# Designing a minibinder against a HicB family antitoxin

How does a small protein hold a surface where acidic side chains lie beside greasy ones? Nonpolar groups gain from being covered, while carboxylates pay for losing water unless they find a partner. That is the problem at this site on a type II toxin-antitoxin system HicB family antitoxin from Selenomonadaceae.

Target sequence: MAGQHRHQLAVLITSRDRWQLSHPFEKSPHEYSKRYRSQISYASCFPALISWNEEDKTYYVTVPDLENCFTDGATLPEALENATDVLNLMLWSAEHEGEVIPKASSMDAVAKEKADDIITLVVADTEAYQEVMDRENNPIKYVRKKAGLNIKNLAELLGAPYRTVQDWNAGRRMPPKWVQRLIVEKIESAS

Starting binder, 63 residues: MKSEEERLESSVKSLAKLLQKLISSFSSSPDFDFGGFSFREYNILARSLKFAQRQLPRRRRRR

The predicted pose of the binder on its target:
């Protein structure tokens, strides 16, 4: 499950930016509005300190520029994935609460505590993170909106009661995850 | 300047507040069971909270 989410994040970032990176000076009319949304070039990188903890048998990750931004992982890849998750969530939360986001320090400003500590950069893109959260938290609503279907259209497509689909769209009485995947497949095949 | 223990205590409070706010947003869906749905934000915050809670006793031992 975690690896699937990591791959989805990588695909979203790559897919969203691919066209912009290949055609920086040529814009379609729709792309002028997308240029405003293509803020990945302004995404922040924050330095992180990764340190193996022998007592817990885990990699500790801290982001010194943010007070609440730390996590761990049983393996180095897991720790990095968790660090990306917590960094994006903390920045997303600060943006929505109107809190001041500190300027990211350079990697040189982070001191190792132990000789085998790792200092790295963790990427933050809260707009891309919002897309991941929307898709994971309510895949039916997410895909319905992407397909341009209203609730009535979706109910007709599925042969489901309008009120049932209305509840799903609001995050109420959600079916099991495997049913949600089938519904998403049905929506995507009809698009 | 805050001590490491004070920073960890503050982090526990902040993380718990964010978890409460997240849970409150789910309360508008009375038919939805938290136990039957994994919520990404909840899992991220819970991991960080457990990390901070594990560290507090160790920092207090160093006092």
């Amino acid at each position: 499950m975690a690896g699937q989410h990591r791959h989805q994040l990588a695909v979203l970032i790559t897919s969203r930016d691919r066209w912009q990176l290949s055609h920086p000076f040529e814009k379609s009319p729709h792309e002028y509005s997308k240029r405003y949304r293509s803020q990945i070039s302004y995404a922040s990188c924050f330095p992180a300190l990764i340190s193996w903890n022998e007592e817990d048998k885990t990699y500790y990750v801290t982001v010194p520029d943010l007070e609440n931004c730390f996590t761990d992982g049983a393996t180095l890849p897991e720790a990095l994935e968790n660090a990306t998750d917590v960094l994006n969530l903390m920045l997303w939360s600060a943006e929505h609460e109107g809190e001041v986001i500190p300027k990211a320090s350079s990697m040189d400003a982070v001191a190792k505590e132990k000789a085998d500590d790792i200092i790295t950069l963790v990427v933050a893109d809260t707009e891309a993170y919002q897309e991941v959260m929307d898709r994971e938290n309510n895949p039916i609503k997410y895909v319905r909106k992407k397909a341009g279907l209203n609730i009535k259209n979706l109910a007709e497509l599925l042969g489901a009661p309008y009120r049932t689909v209305q509840d799903w769209n609001a995050g109420r009485r959600m079916p099991p995850k495997w049913v949600q995947r089938l519904i998403v497949e049905k929506i995507e095949s009809a698009s | 300047m805050k001590s490491e223990e004070e920073r960890l205590e503050s982090s526990v409070k902040s993380l718990a507040k964010l978890l409460q706010k997240l849970i409150s947003s789910f309360s508008s869906s009375p038919d939805f069971d938290f136990g039957g749905f994994s919520f990404r934000e909840y899992n991220i915050l819970a991991r960080s909270l457990k990390f901070a809670q594990r560290q507090l006793p160790r920092r207090r031992r160093r006092r």

All structures and outcomes here are computed, and none is measured. Each step mutates the incumbent, the best design so far, and is judged against it. Mutations are always in the binder, and the residues it touches belong to the target.

## Step 1: Glu41Asp/Arg47Gly

In the binder's second helix, Glu41 lies against the target's Leu89 and Met133 and hydrogen-bonds to Asn137, while Arg47 rests on Asn82. What happens when one is shortened and the other loses its side chain?

Prediction: The variant ranks worse and has no reliable placement on the target. Lost reach and glycine's poor helix propensity could both contribute.

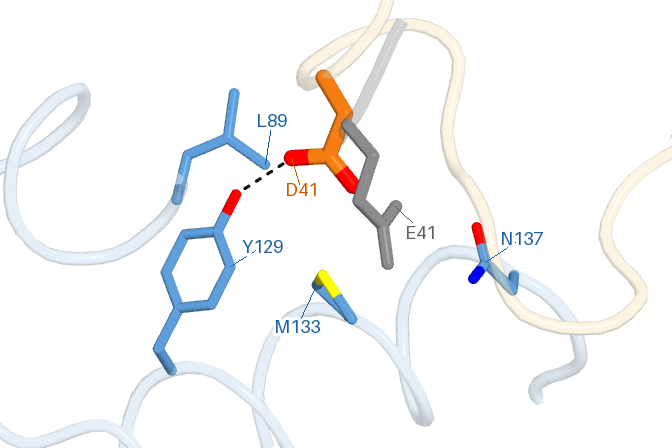
Glu41Asp near target Leu89, Tyr129, Met133 and Asn137, with the old side chain gray, the new one orange and target residues blue. Throughout, dashed lines are the polar contacts of just the one model drawn; some don't hold up in repeat predictions, and the text doesn't count them.

## Step 2: Arg47His/Phe51Arg

Binder Arg47 touches Asn82, and Phe51, a helical turn away, covers the target's strand residues Tyr60, Phe70 and Asp72. Can the ring and the positive charge trade places?

Prediction: The exchange ranks worse, with the binding geometry left uncertain. Arginine might pair with Asp72, but it may sit poorly among the target's aromatic rings.

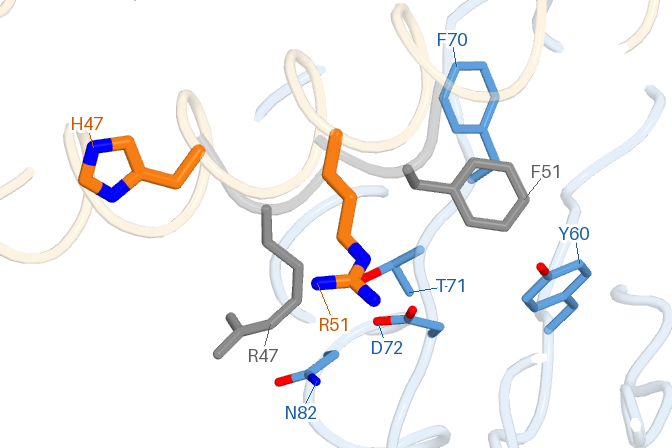
Arg47His/Phe51Arg overlaid on the earlier pose, with target Tyr60, Phe70, Asp72 and Asn82.

## Step 3: Arg47Tyr/Phe51Leu

Now tyrosine replaces the arginine beside target Asn82, and leucine replaces the ring over Tyr60, Phe70 and Asp72. Does an uncharged pair suit this patch?

Prediction: It ranks worse, and no dependable complex emerges. Leucine keeps position 51 nonpolar, so the lost arginine is a suspect, though nothing isolates it.

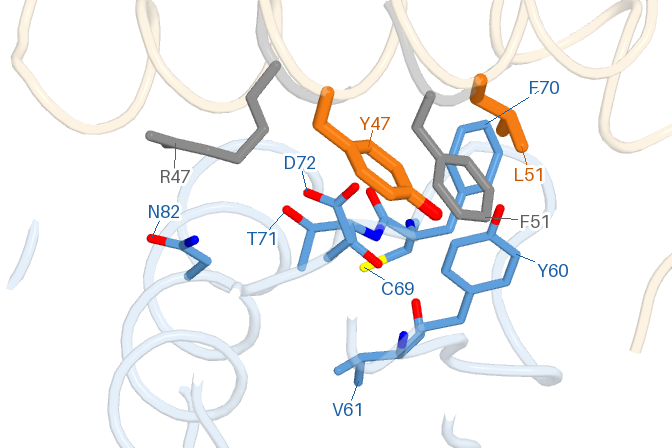
Arg47Tyr/Phe51Leu overlaid on the earlier pose, with target Tyr60, Phe70, Asp72 and Asn82.

## Step 4: Lys21His/Arg58Ile

Lys21, in the binder's first helix, forms a salt bridge with target Glu97. Binder Arg58 pairs with Glu55 and Asp56 and hydrogen-bonds to Tyr60. How much do these charges matter?

Prediction: Without them the design ranks worse, and its position is unresolved. Isoleucine cannot form salt bridges and histidine is mostly neutral, which probably leaves those acids unpartnered.

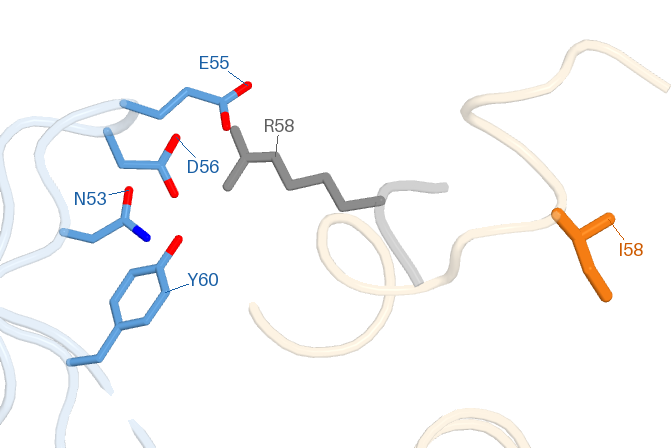
Arg58Ile overlaid on the earlier pose, with target Glu55, Asp56 and Tyr60.

## Step 5: Lys21Glu/Arg47Lys

One mutation reverses the charge facing target Glu97, and the other keeps the charge beside Asn82 but changes its shape. How does the pair fare?

Prediction: Worse is how it ranks, with no trustworthy pose to inspect. Repulsion from Glu97 is plausible, so lysine at 47 cannot be judged separately.

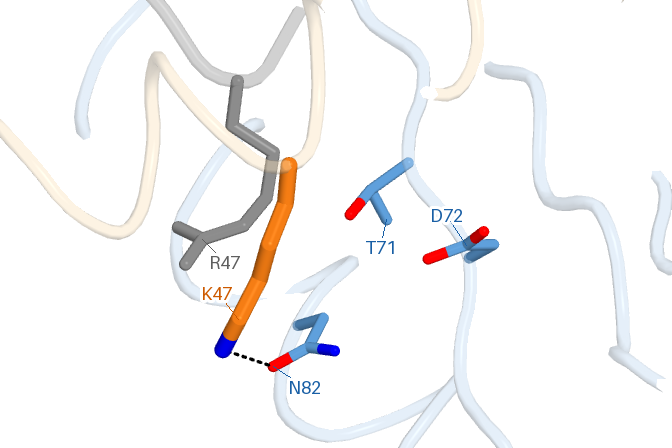
Arg47Lys with target Thr71, Asp72 and Asn82.

## Step 6: Leu15Phe/Arg40Leu

Binder Leu15 touches target Phe70. At the start of the second helix, Arg40 bridges Asp85 and Glu136 and leans on Val132. Would more hydrophobic surface serve here?

Prediction: This design ranks worse and finds no convincing placement. Leucine could cover Val132 but offers the acids nothing, and the larger residue at 15 may add crowding.

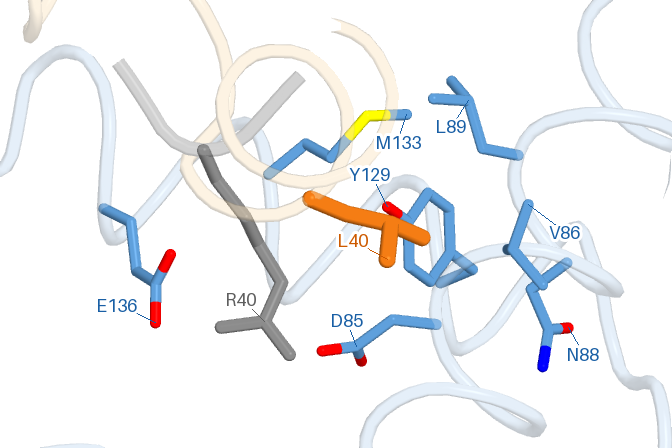
Arg40Leu overlaid on the earlier pose, with target Asp85, Leu89, Tyr129 and Glu136.

## Step 7: Ser48Ala/Phe51Ser

Binder Ser48 touches target Phe70 and hydrogen-bonds to its backbone, while Phe51 covers Tyr60, Phe70 and Asp72. What follows if both shrink?

Prediction: The pair ranks far better and becomes the incumbent. Ala48 only grazes Asn68 and Phe70, while Ser51 fits against Phe70 and Thr71 and hydrogen-bonds to the Thr71 backbone.

The binder shifts. Its Arg7 gains a hydrogen bond to the Pro64 backbone, Leu8 meets Phe70, and Glu4 approaches the like-charged Glu113. The Leu15 contact with Phe70 is lost, as are the bridges from Arg40 to Asp85 and Arg54 to Asp72. Smaller side chains may let the helix seat better against the strand, although neither mutation earns the credit alone.

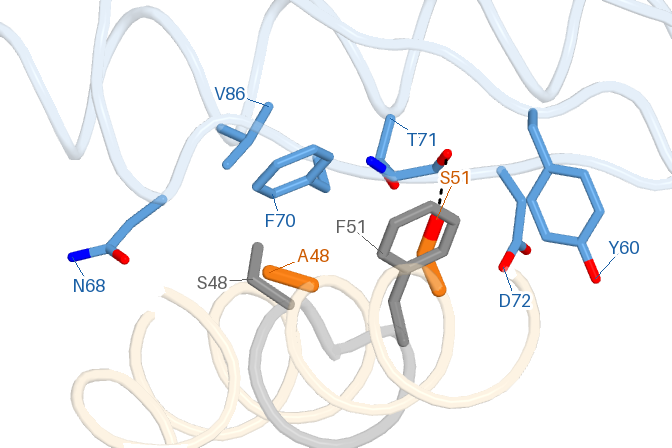
Ser48Ala/Phe51Ser with target Tyr60, Asn68, Phe70, Thr71 and Asp72.

## Step 8: Gly36Thr/Phe37Tyr

In the loop between the binder's helices, Gly36 skims target Glu136, Asn137 and Lys177. Phe37 contacts Met133 and Asn137, and its backbone hydrogen-bonds to Asn137. What does a hydroxyl-bearing residue at each position do?

Prediction: The new loop ranks better, and both mutations are carried forward. Both residues now touch Met174, and the Thr36 backbone hydrogen-bonds to Lys177. As the pose adjusts, binder Arg40 regains Asp85. The benefit may come from repositioning more than from the hydroxyls.

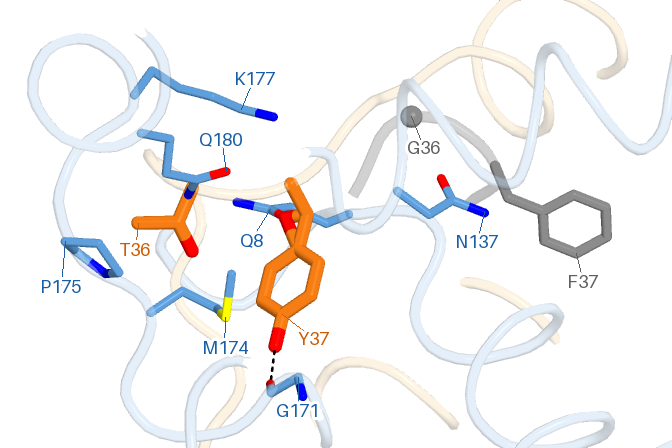
Gly36Thr/Phe37Tyr with the old binder overlaid on the new pose, near target Asn137, Met174 and Lys177.

## Step 9: Ile23Glu/Phe32Ser

Binder Ile23, in the first helix, has no lasting partner on the target, and loop residue Phe32 touches Arg6. Does making them polar matter?

Prediction: The ranking is about level, so the incumbent stays. Neither new residue keeps a target contact, and binder Ser11 settles against Asn68 in a shifted pose. The contact with Arg6 seems dispensable.

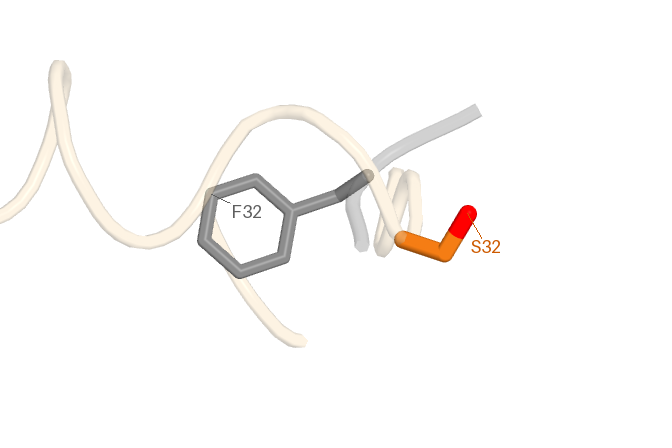
Phe32Ser with the old binder overlaid on the new pose and no target residue near enough to draw.

## Step 10: Arg40Gly/Ala48Gly

Binder Arg40 pairs with Asp85 and Glu136 and lies along Tyr129 and Val132, whereas Ala48 just brushes Asn68 and Phe70. Can glycine serve at both?

Prediction: The variant ranks far worse. Gly40 scarcely reaches Ile13, Gly48 scarcely reaches Phe70, and the displaced binder loses a hydrogen bond from its Ser14 to Asn68. Losing the arginine's salt bridges is a likely cause, and two glycines may also loosen the helix.

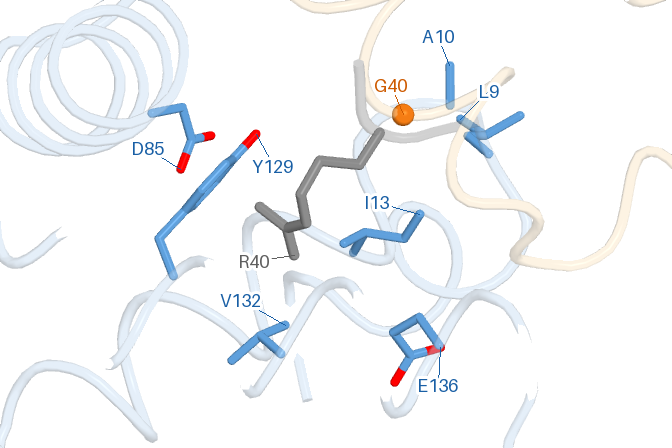
Arg40Gly with target Ile13, Asp85, Tyr129, Val132 and Glu136.

## Step 11: Glu4Met/Leu18Met

In the binder's first helix, Glu4 sits near target Glu113 and Leu18 lightly touches Asn68. What does methionine do in these places?

Prediction: This ranks better and takes over as the incumbent. Met4 only skims Thr62, Phe70 and Glu113, and Met18 is as marginal as the leucine was. The pose moves, bringing binder Lys2 into a salt bridge with Glu67, Ser11 against Asn68 and Arg58 against Glu55. Relief of repulsion from Glu113 is a reasonable explanation, though it is not tested alone.

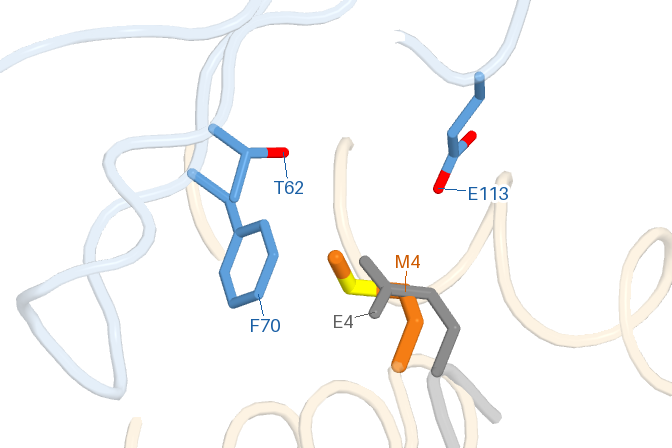
Glu4Met with target Thr62, Phe70 and Glu113.

## Step 12: Ser14Asn/Asp33Thr

Binder Ser14, in the first helix, now only grazes Asn68, and loop residue Asp33 has no regular partner. Do an amide and a threonine change anything?

Prediction: The two designs rank about equally, and the incumbent remains. Asn14 hydrogen-bonds to Asn68 and Thr33 touches Met174. In the shifted pose, however, binder Ser38 releases Glu136 and Arg40 releases Asp85, so gains and losses may cancel.

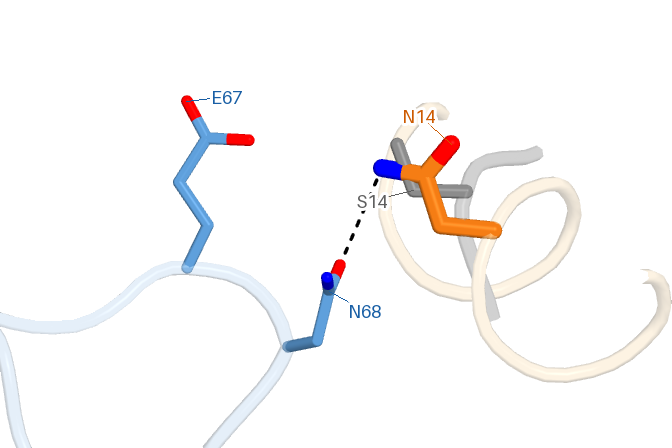
Ser14Asn with target Glu67 and Asn68.

## Step 13: Thr36Gly/Glu41Asp

Binder Thr36 now has only glancing contact with Pro175, Lys177 and Gln180, and Glu41 rests on Leu89. What if glycine returns and the acid is shortened?

Prediction: The ranking hardly moves, and neither mutation is kept. Gly36 skims Trp92, Met133 and Asn137, while Asp41 retains Leu89 and hydrogen-bonds to Tyr129. Binder Tyr37 finds Trp92 and Glu97, but Arg40 loses Asp85 and Ser51 loses Tyr60. Aspartate appears tolerable here, which casts more suspicion on Arg47Gly in step 1, albeit in a different design.

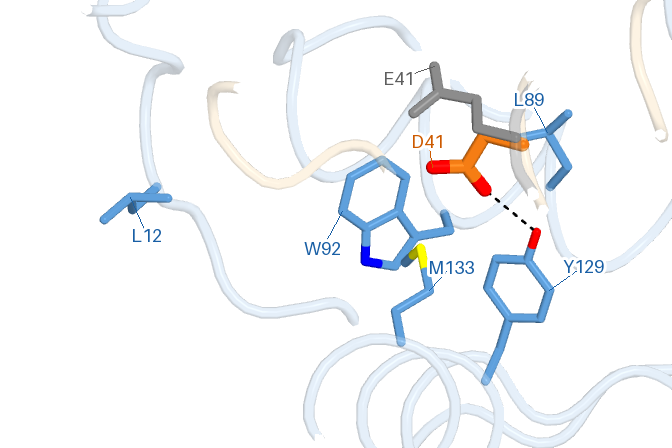
Glu41Asp with target Leu89, Trp92, Tyr129 and Met133.

## Step 14: Phe32Met/Leu45Pro

Binder Phe32 is just within reach of target Ala10, and Leu45, in the second helix, sits on Leu89. Are methionine and proline accommodated?

Prediction: The result ranks far worse and lacks any credible docking. Proline cannot donate a backbone hydrogen bond and probably disrupts the helix. It is the likelier cause, since position 32 accepts serine in step 9.

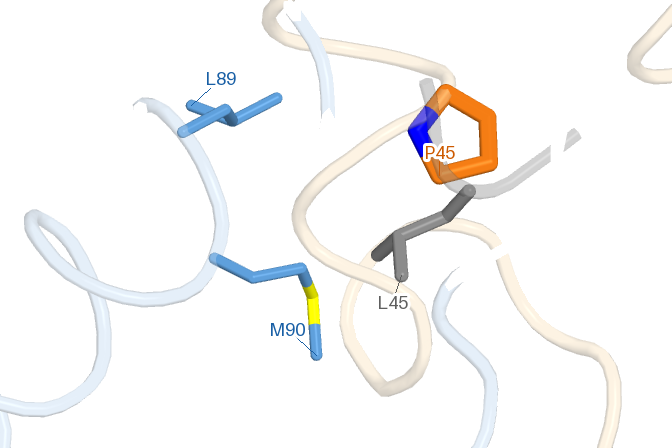
Leu45Pro with target Leu89 and Met90.

## Step 15: Leu45Phe/Arg58Asp

Binder Leu45 contacts Leu89, and Arg58 pairs with Glu55 and Asp56. What comes of enlarging one and reversing the other's charge?

Prediction: The combination ranks worse. Phe45 covers both Leu89 and Met90, but Asp58 has no stable partner. The binder moves, losing bridges from its Lys2 to Glu67 and Arg59 to Glu113. An acid facing an acidic loop probably outweighs any added packing.

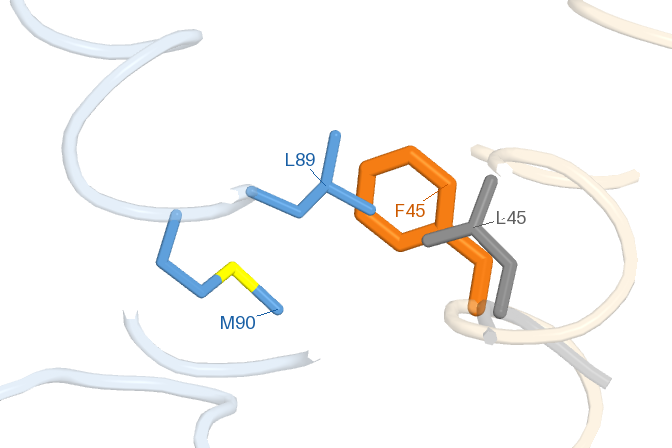
Leu45Phe with target Leu89 and Met90.

## Step 16: Glu41Met/Arg47Ala

Binder Glu41 lies on Leu89, while Arg47 touches Asn82 and now forms a salt bridge with Asp72. Is a nonpolar pair preferable?

Prediction: It ranks worse, leaving the incumbent in place. Met41 spreads over Leu89, Trp92 and Met133, but Ala47 holds nothing. Binder Lys21 gains Glu97 in the altered pose, while Ser38 comes off Glu136 and Ser51 off Tyr60. Alanine suits a helix, so the missing arginine contacts are the more plausible cost.

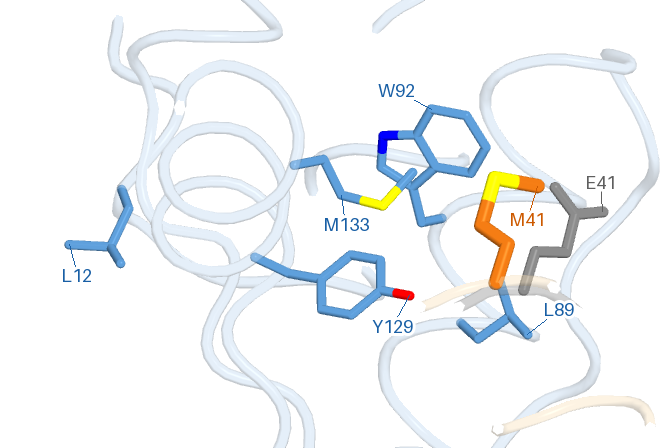
Glu41Met with target Leu89, Trp92, Tyr129 and Met133.

## What the target asks for

The best design comes from step 11 and carries Glu4Met/Leu18Met/Gly36Thr/Phe37Tyr/Ser48Ala/Phe51Ser. It ranks far better than the start, with a confidently predicted interface.

Final binder: MKSMEERLESSVKSLAKMLQKLISSFSSSPDFDFGTYSFREYNILARALKSAQRQLPRRRRRR

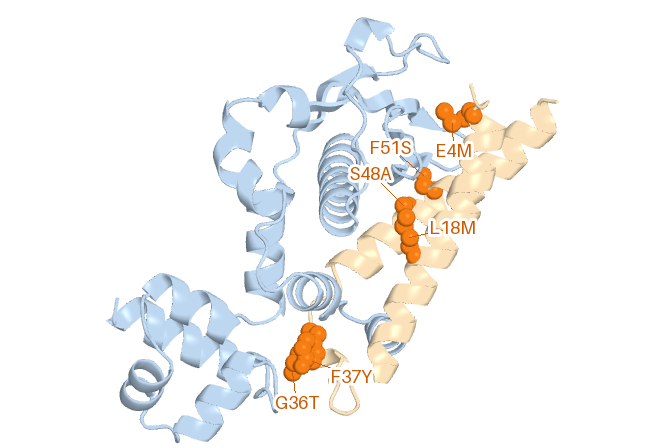
The final complex, with the target pale blue, the binder pale orange and side chains that differ from the start as orange spheres.

The predictions favor an intact second helix, with hydrophobic Ile44 and Leu45 on target Leu89 and arginines facing the acids. Binder Arg40 meets Asp85 and Glu136, Arg47 meets Asp72, and Arg58 meets Glu55 and Asp56. Every variant replacing one of these arginines ranks worse, though each also carries another mutation.

Beside the target's Phe70 and Thr71, the models prefer small residues, Ala48 and Ser51, with the serine bonding to the strand's backbone. The first helix adds nonpolar Leu8 on Phe70 and polar Ser11 on Asn68, and an uncharged residue appears preferable at position 4. In the loop, Tyr37 reaches Val11 and the Gly171 backbone, while binder positions 32, 33 and 36 seem more permissive.

The predictions argue against proline or glycine in the second helix, acids facing the target's acids, and extra hydrophobic contact bought at the price of these arginines.